# Side-chain chemistry of a minibinder against a START-like domain

The target is a START-like domain-containing protein from the Spirosomataceae. The site is a surface of β-strands and adjoining loops, approached by the second and third helices of a 65-residue minibinder.

Target sequence: MTKHKFVTEFPFKTSPKVLFNYINSAGGLQQWFANHVSIDSDQNYIFEWDETLHKATHVSRPGKSARFDFLDADEGNSLEFKLILGELDGSTYLRISDTSDNDDDDELQDLWEGLISDLKDIVGG

Starting design: SKEEEELRIKLLNLAKELASKDPEYQFAYDQAINIAKQGIRNVMPVALEMVEELYQEYLAKKAAQ

Structure prediction before any mutation:
């Protein structure tokens, strides 16, 4: 099985603390990343896109990163959101690592730019 | 399987040790317990790697004090 890892970064003006709430909670992710997000009794995240549910395990480093490893039909897919402080400009960078069957980096970049544009509207840049 | 059991034990032991050394890492042990209960083959190595990285951070933080 061959998965492709795609990595991209986006600068944000908001603080890491505020941004972390939007990458490491069901309520936060539901505002920009998926149509609906819930957490089951095993602490797995359940994302809804296009009326389809996708379950992932969740591990995190408080204030720093959130990682989701997808299960079942999506096994081998993963997402990692990592917050990086740019020491020279004081910006917070969000690094996204997206592992999936999609090896079209231009398509993936366009997809993430659209999603991140929505997130930037919510958090003020 | 036997490999999965070894991973579970390794993950739980390392995360517990880290939490015992510094309570700020209790979250890592809580997460390790949850992942180990599910026993998912592809996820336990990922969780173990994260705990190993946290342990190295702890050691570096300790050395800087």

All structures and binding effects described here are computed, and none is measured. Each variant is built on the running best and compared with it, beginning with the starting design. Edits always refer to binder residues.

## 1. Asn34Arg/Gly39Asn/Met50Val

Asn34Arg/Gly39Asn/Met50Val is predicted to bind far worse than the starting design. No reliable pose emerges. In the starting design, Met50 on helix 3 lies across the target's Val59, Ser60 and Arg61, a span that valine may be too short to cover. Replacing loop residue Gly39 could also strain the turn, while Asn34 had touched the target's Asp42 and Gln43. These effects cannot be separated.

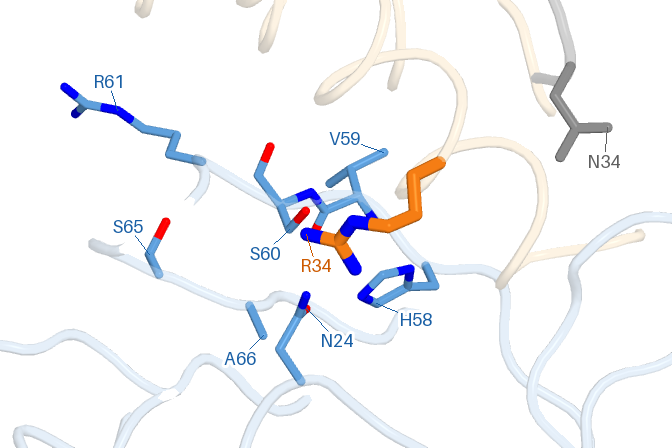
Asn34Arg laid onto the earlier pose near target His58, Val59 and Ser60, with the old side chain gray, the new one orange and target residues blue. Dashes in these pictures mark polar contacts in a single prediction; the discussion ignores those that don't recur across predictions.

## 2. Phe27Trp/Asn34Arg/Leu54Ala

Phe27Trp/Asn34Arg/Leu54Ala is far superior by the score and becomes the running best. On helix 2, Trp27 offers a broader ring to the target's Arg61 and Pro62. Arg34 still rests against target Gln43, but its backbone hydrogen bond goes to target His58 instead of Asp42. Ala54 largely withdraws from target Arg61, which gains a salt bridge with binder Glu53. Any of these changes may contribute, and arginine at 34 is evidently acceptable in this setting.

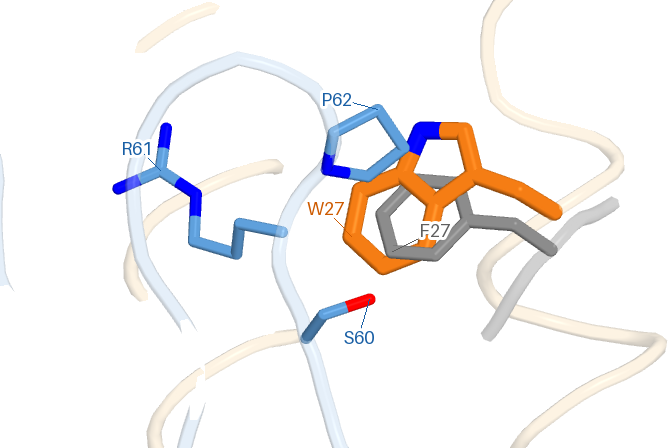
Phe27Trp beside target Ser60, Arg61 and Pro62.

## 3. Ile35Leu/Ala54Lys/Glu57Gly

With Ile35Leu/Ala54Lys/Glu57Gly, predicted binding is far worse. The variant cannot be placed with confidence. Glycine removes the carboxylate that paired with the target's Arg61 and Lys64, and lysine adds positive charge nearby, both plausibly unfavorable. Leucine also reshapes the side chain that met target Val59.

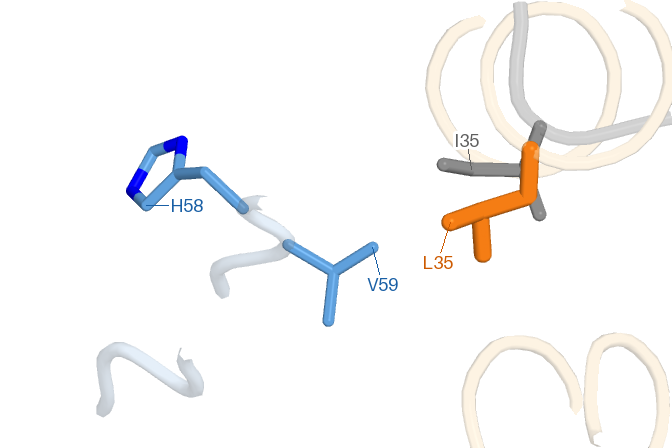
Ile35Leu laid onto the earlier pose near target His58 and Val59.

## 4. Glu52Gln/Ala54Leu

By the score, Glu52Gln/Ala54Leu is inferior. Position 52 has no lasting target contact in either form. The restored Leu54 lies against target Arg61 again, but salt bridges from binder Glu53 to Arg61 and from binder Glu57 to target Lys64 disappear. Bulk at 54 may interfere with this charge pairing.

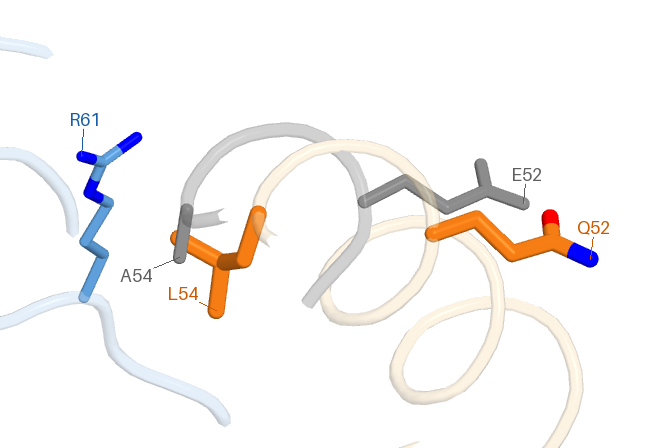
Ala54Leu and Glu52Gln, with target Arg61.

## 5. Val46Ser/Glu53Asp

Val46Ser/Glu53Asp proves far inferior by the score. Its placement on the target is uncertain. Both edits reduce side chains on helix 3: serine offers little nonpolar surface to target Arg67, and aspartate may fall short of target Arg61, which Glu53 both leaned on and paired with.

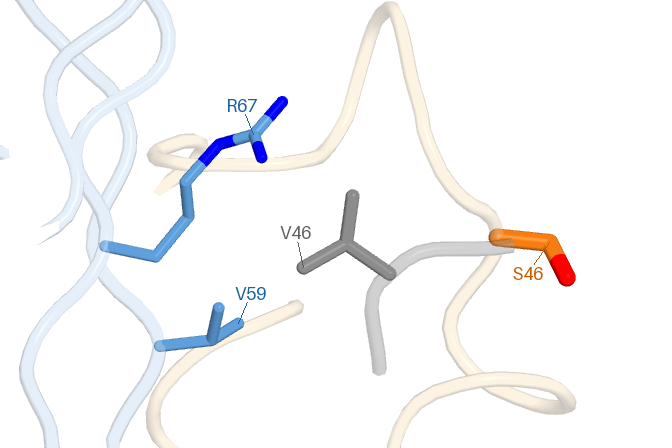
Val46Ser laid onto the earlier pose near target Val59 and Arg67.

## 6. Gln31Ala/Gln38Glu/Glu57Asn

The variant Gln31Ala/Gln38Glu/Glu57Asn is expected to bind far worse. There is no dependable pose, but each edit removes a useful chemical group. Alanine cannot repeat the hydrogen bond from Gln31 to the backbone of target Ser60. Glutamate replaces an amide bonded to the backbone of target Asp42, putting acid near acid, and Asn57 cannot form salt bridges.

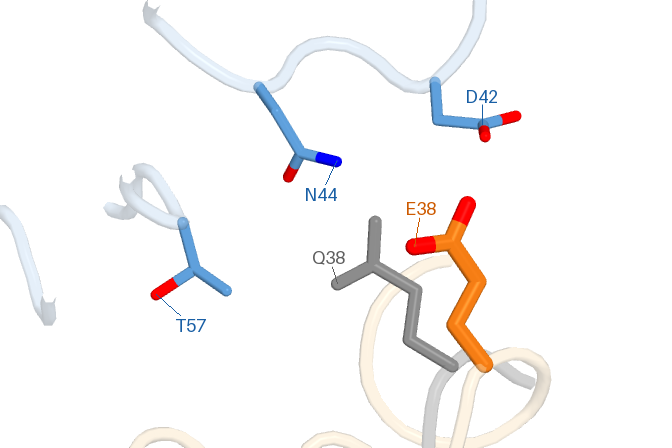
Gln38Glu laid onto the earlier pose near target Asp42, Asn44 and Thr57.

## 7. Gln31Leu/Ile35Leu

The score places Gln31Leu/Ile35Leu far below the running best. Leu31 still touches target Val59 but cannot hydrogen-bond to Ser60, and Leu35 loses its hold on Val59. The pose shifts: binder Val43 and Val46 move onto Val59, while binder Arg34 and Gln38 lose their backbone bonds to the target. Nonpolar contact seems a poor substitute for these directional anchors on helix 2.

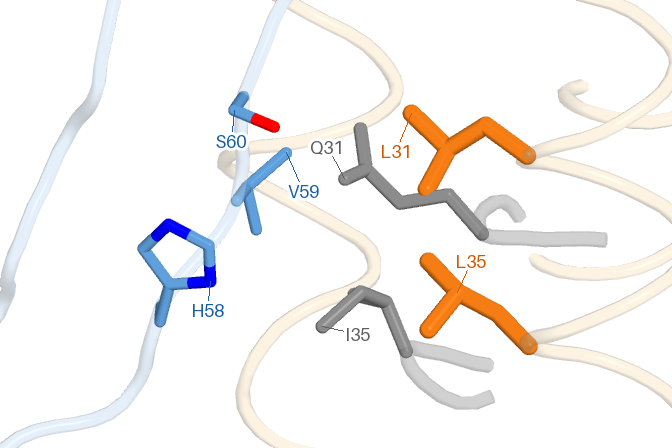
Gln31Leu and Ile35Leu beside target His58, Val59 and Ser60.

## 8. Gln31Tyr/Glu53Gln

Far worse binding is predicted for Gln31Tyr/Glu53Gln. Tyr31 contacts target Val59 without bonding to the Ser60 backbone, and neutral Gln53 lets go of target Arg61. Binder Ile35 slides from target Val59 to Thr57. A new salt bridge between binder Glu24 and target Lys64 apparently fails to compensate.

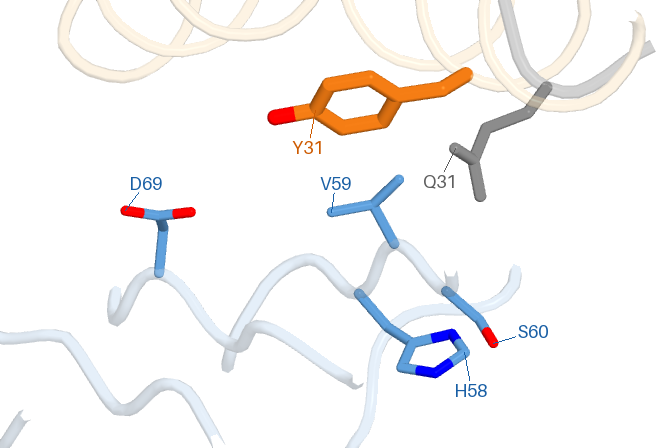
Gln31Tyr among target His58, Val59, Ser60 and Asp69.

## 9. Ala54Tyr/Glu57Trp

Ala54Tyr/Glu57Trp is far inferior by the score. No convincing pose is found. Aromatic rings can stack against arginine, but here they probably crowd the target's Arg61, and Trp57 also removes the negative charge that served Arg61 and Lys64.

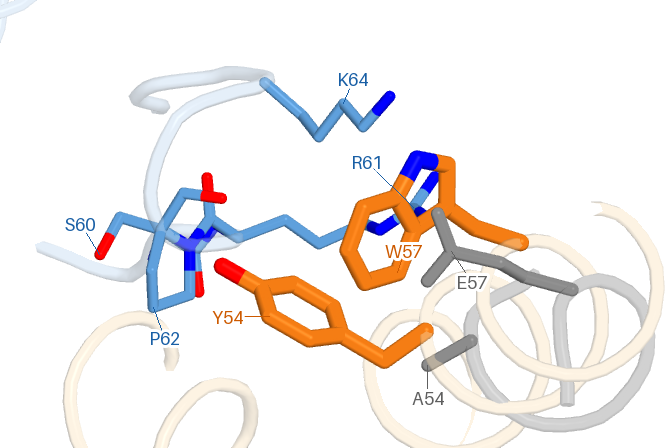
Glu57Trp and Ala54Tyr laid onto the earlier pose near target Arg61, Pro62 and Lys64.

## 10. Gln31Lys/Asn42Asp/Val43Tyr

For Gln31Lys/Asn42Asp/Val43Tyr, the prediction is far worse binding. The pose is again unresolved. Lysine replaces the amide that bonded to target Ser60, and Asp42 on the binder brings negative charge toward the target's Asp69 and Glu75. Tyrosine may also be too large where Val43 fitted against target Thr57 and Asp69.

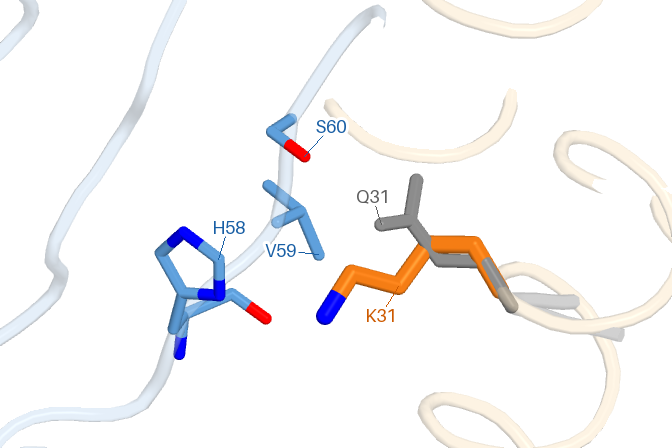
Gln31Lys laid onto the earlier pose near target His58, Val59 and Ser60.

## 11. Arg41Lys/Val43Ile

Arg41Lys/Val43Ile is about level by the score, so the running best stands. Lys41 gives up the salt bridge to target Glu75, while Ile43 keeps target Asp69 and exchanges Thr57 for Val59. Binder Glu57 also loses its pairing with target Lys64. Neither bridge appears essential, and position 43 accepts a slightly larger branched residue.

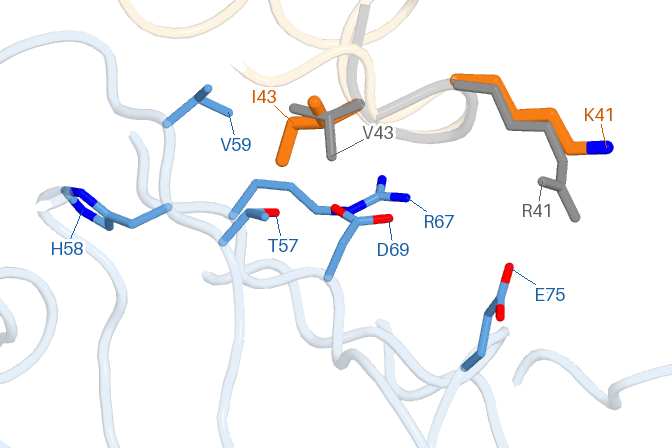
Val43Ile and Arg41Lys, with target Thr57, Val59, Asp69 and Glu75.

## 12. Glu4Lys/Pro45Lys

Glu4Lys/Pro45Lys is predicted to bind better and becomes the running best. Neither position holds a steady target contact before or after, and binder Ile40 actually loses touch with target Leu71, so the contacts do not explain the gain. Removing a proline might steady helix 3, or added positive charge might suit a target that is acidic overall.

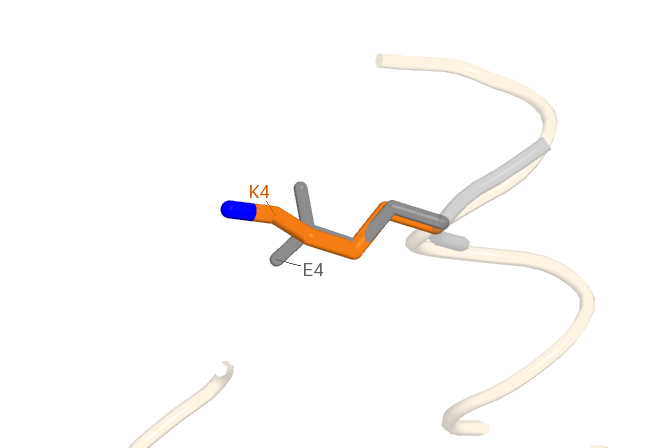
Glu4Lys, with no target residue close enough to be drawn.

## 13. Arg8Lys/Leu14Ala

By the score, Arg8Lys/Leu14Ala is far inferior. Both positions lie on helix 1 and make no persistent contact with the target, leaving the interface without an explanation. One possibility is that shortening Leu14 weakens the core that holds the binding helices in place.

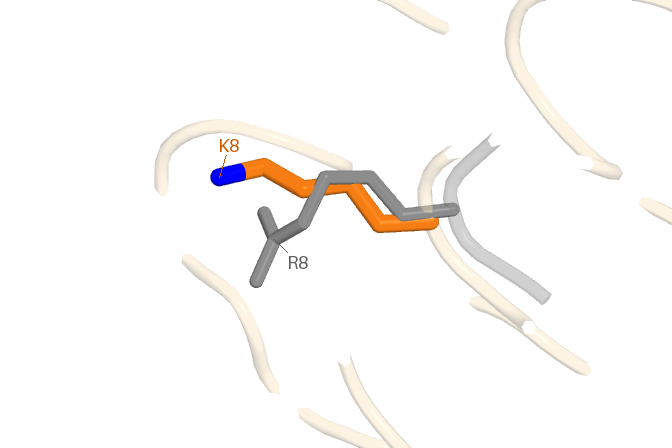
Arg8Lys, with no target residue close enough to be drawn.

## 14. Arg41Glu/Ala47Leu

Arg41Glu/Ala47Leu is superior by the score and is carried forward as the running best. Ala47 only grazed target Val59, whereas leucine packs against it, plausibly filling a nonpolar gap. Position 41 has no stable target contact as either arginine or glutamate in this background. Binder Asn42 gains a hydrogen bond to target Asp69, while binder Gln31 and Glu53 stop packing against target Val59 and Arg61, respectively. The leucine is the more direct explanation, although it is not tested alone.

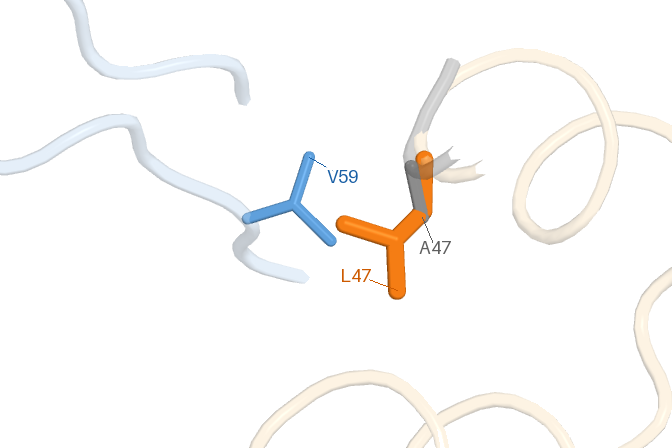
Ala47Leu beside target Val59.

## 15. Trp27Asp/Glu57Met

Trp27Asp/Glu57Met is predicted to bind far worse. Asp27 touches target Pro62 but no longer covers Arg61, and Met57 merely brushes the target's Arg61 and Lys64. Moving the acid from 57 to 27 thus preserves neither the ring packing nor the salt bridges, suggesting that placement matters as well as charge.

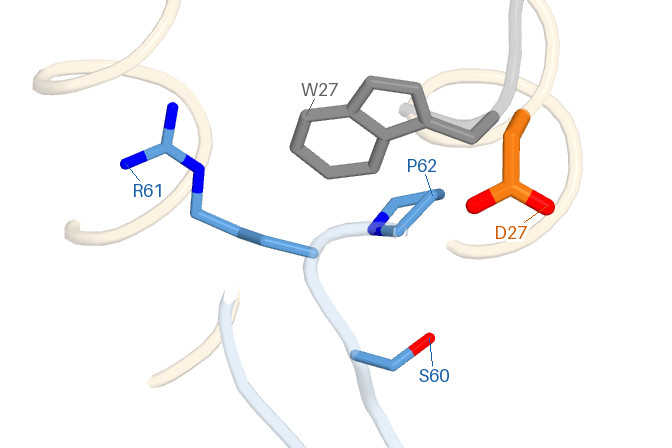
Trp27Asp beside target Ser60, Arg61 and Pro62.

## 16. Arg34Trp/Asn42Ile

The variant Arg34Trp/Asn42Ile is far inferior by the score. Trp34 retains contact with target Gln43 but loses the hydrogen bond to the His58 backbone. Ile42 cannot bond to target Asp69 and scarcely reaches it. Both positions seem better served by polar donors than by hydrophobic bulk.

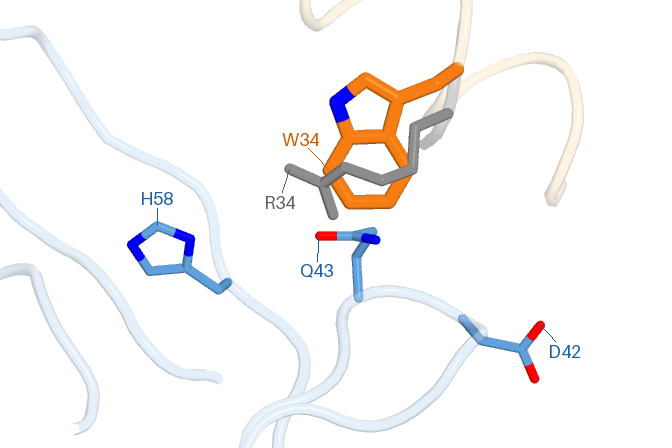
Arg34Trp beside target Asp42, Gln43 and His58.

## 17. Val43Asn/Val46Ile

Predicted binding is worse with Val43Asn/Val46Ile. Asn43 hydrogen-bonds to target Thr57 and touches Val59, while Ile46 adds Val59 to its contact with target Arg67. However, binder positions 42 and 43 both lose target Asp69. That loss, or the cost of partly burying an amide, may outweigh the new contacts.

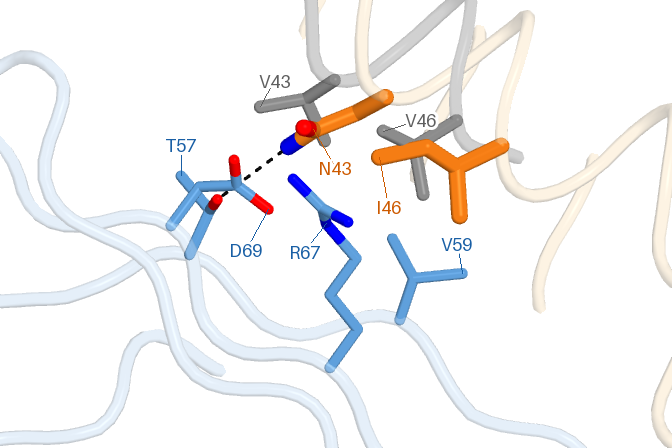
Val43Asn and Val46Ile among target Thr57, Val59, Arg67 and Asp69.

## 18. Ile35Phe/Ala54Val

Ile35Phe/Ala54Val is expected to bind far worse. Phe35 still meets target Val59, and Val54 now presses on target Arg61. Yet binder Arg34 loses its bond to target His58, binder Gln38 switches from target Asn44 to the Asp42 backbone, and binder Val43 leaves target Asp69. The larger side chains may disturb how the helices sit.

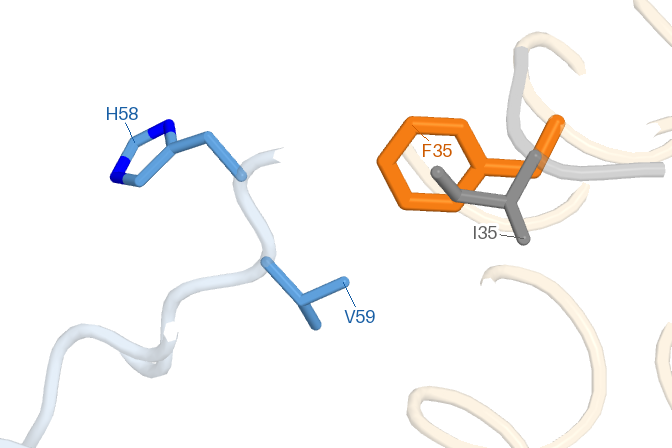
Ile35Phe beside target His58 and Val59.

## 19. Val46Glu/Glu57Asp

Val46Glu/Glu57Asp leaves predicted binding essentially unchanged and is not adopted. Glu46 keeps the packing against target Arg67 and adds a salt bridge to it, but lies near the like-charged target Glu80. The shorter Asp57 pairs with target Arg61 and loses Lys64, while binder Met50 loses contact with Arg61. Gains and losses may roughly cancel.

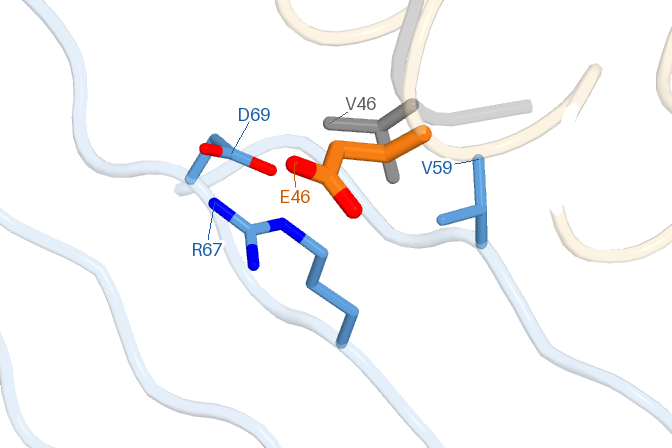
Val46Glu among target Val59, Arg67 and Asp69.

## The final design and the preferences of the site

The overall best is variant 14, which carries Glu4Lys/Phe27Trp/Asn34Arg/Arg41Glu/Pro45Lys/Ala47Leu/Leu54Ala. It is predicted to bind far better than the starting design, with a confidently modelled interface.

Final design: SKEKEELRIKLLNLAKELASKDPEYQWAYDQAIRIAKQGIENVMKVLLEMVEEAYQEYLAKKAAQ

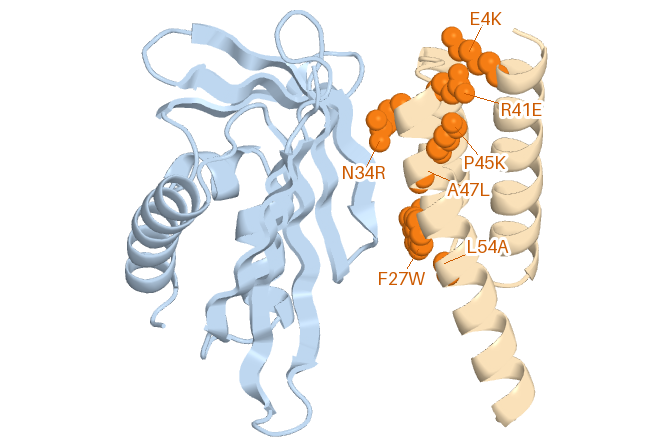
The final complex, with the target pale blue, the binder pale orange and side chains that differ from the start as orange spheres.

Because edits are always tested in combination, individual preferences remain inferences. At the center of the site, the predictions favor aliphatic cover for target Val59 from binder Ile35, Leu47 and Met50. Around it they favor hydrogen bonds from binder Gln31 and Arg34 to the target backbone at Ser60 and His58, and from binder Gln38 and Asn42 to target Asn44 and Asp69. Binder position 43 suits valine or isoleucine, and 46 suits valine or glutamate against target Arg67.

Near target Arg61, Pro62 and Lys64, the favored binder has a broad aromatic ring at 27, glutamate at 53, alanine at 54 and an acid at 57. The predictions argue against removing those acids, enlarging 54, replacing Gln31, reshaping Ile35 or trading polar anchors for hydrophobic bulk. They also favor leaving Arg8 and Leu14 in place on helix 1, even though neither holds a steady contact with the target.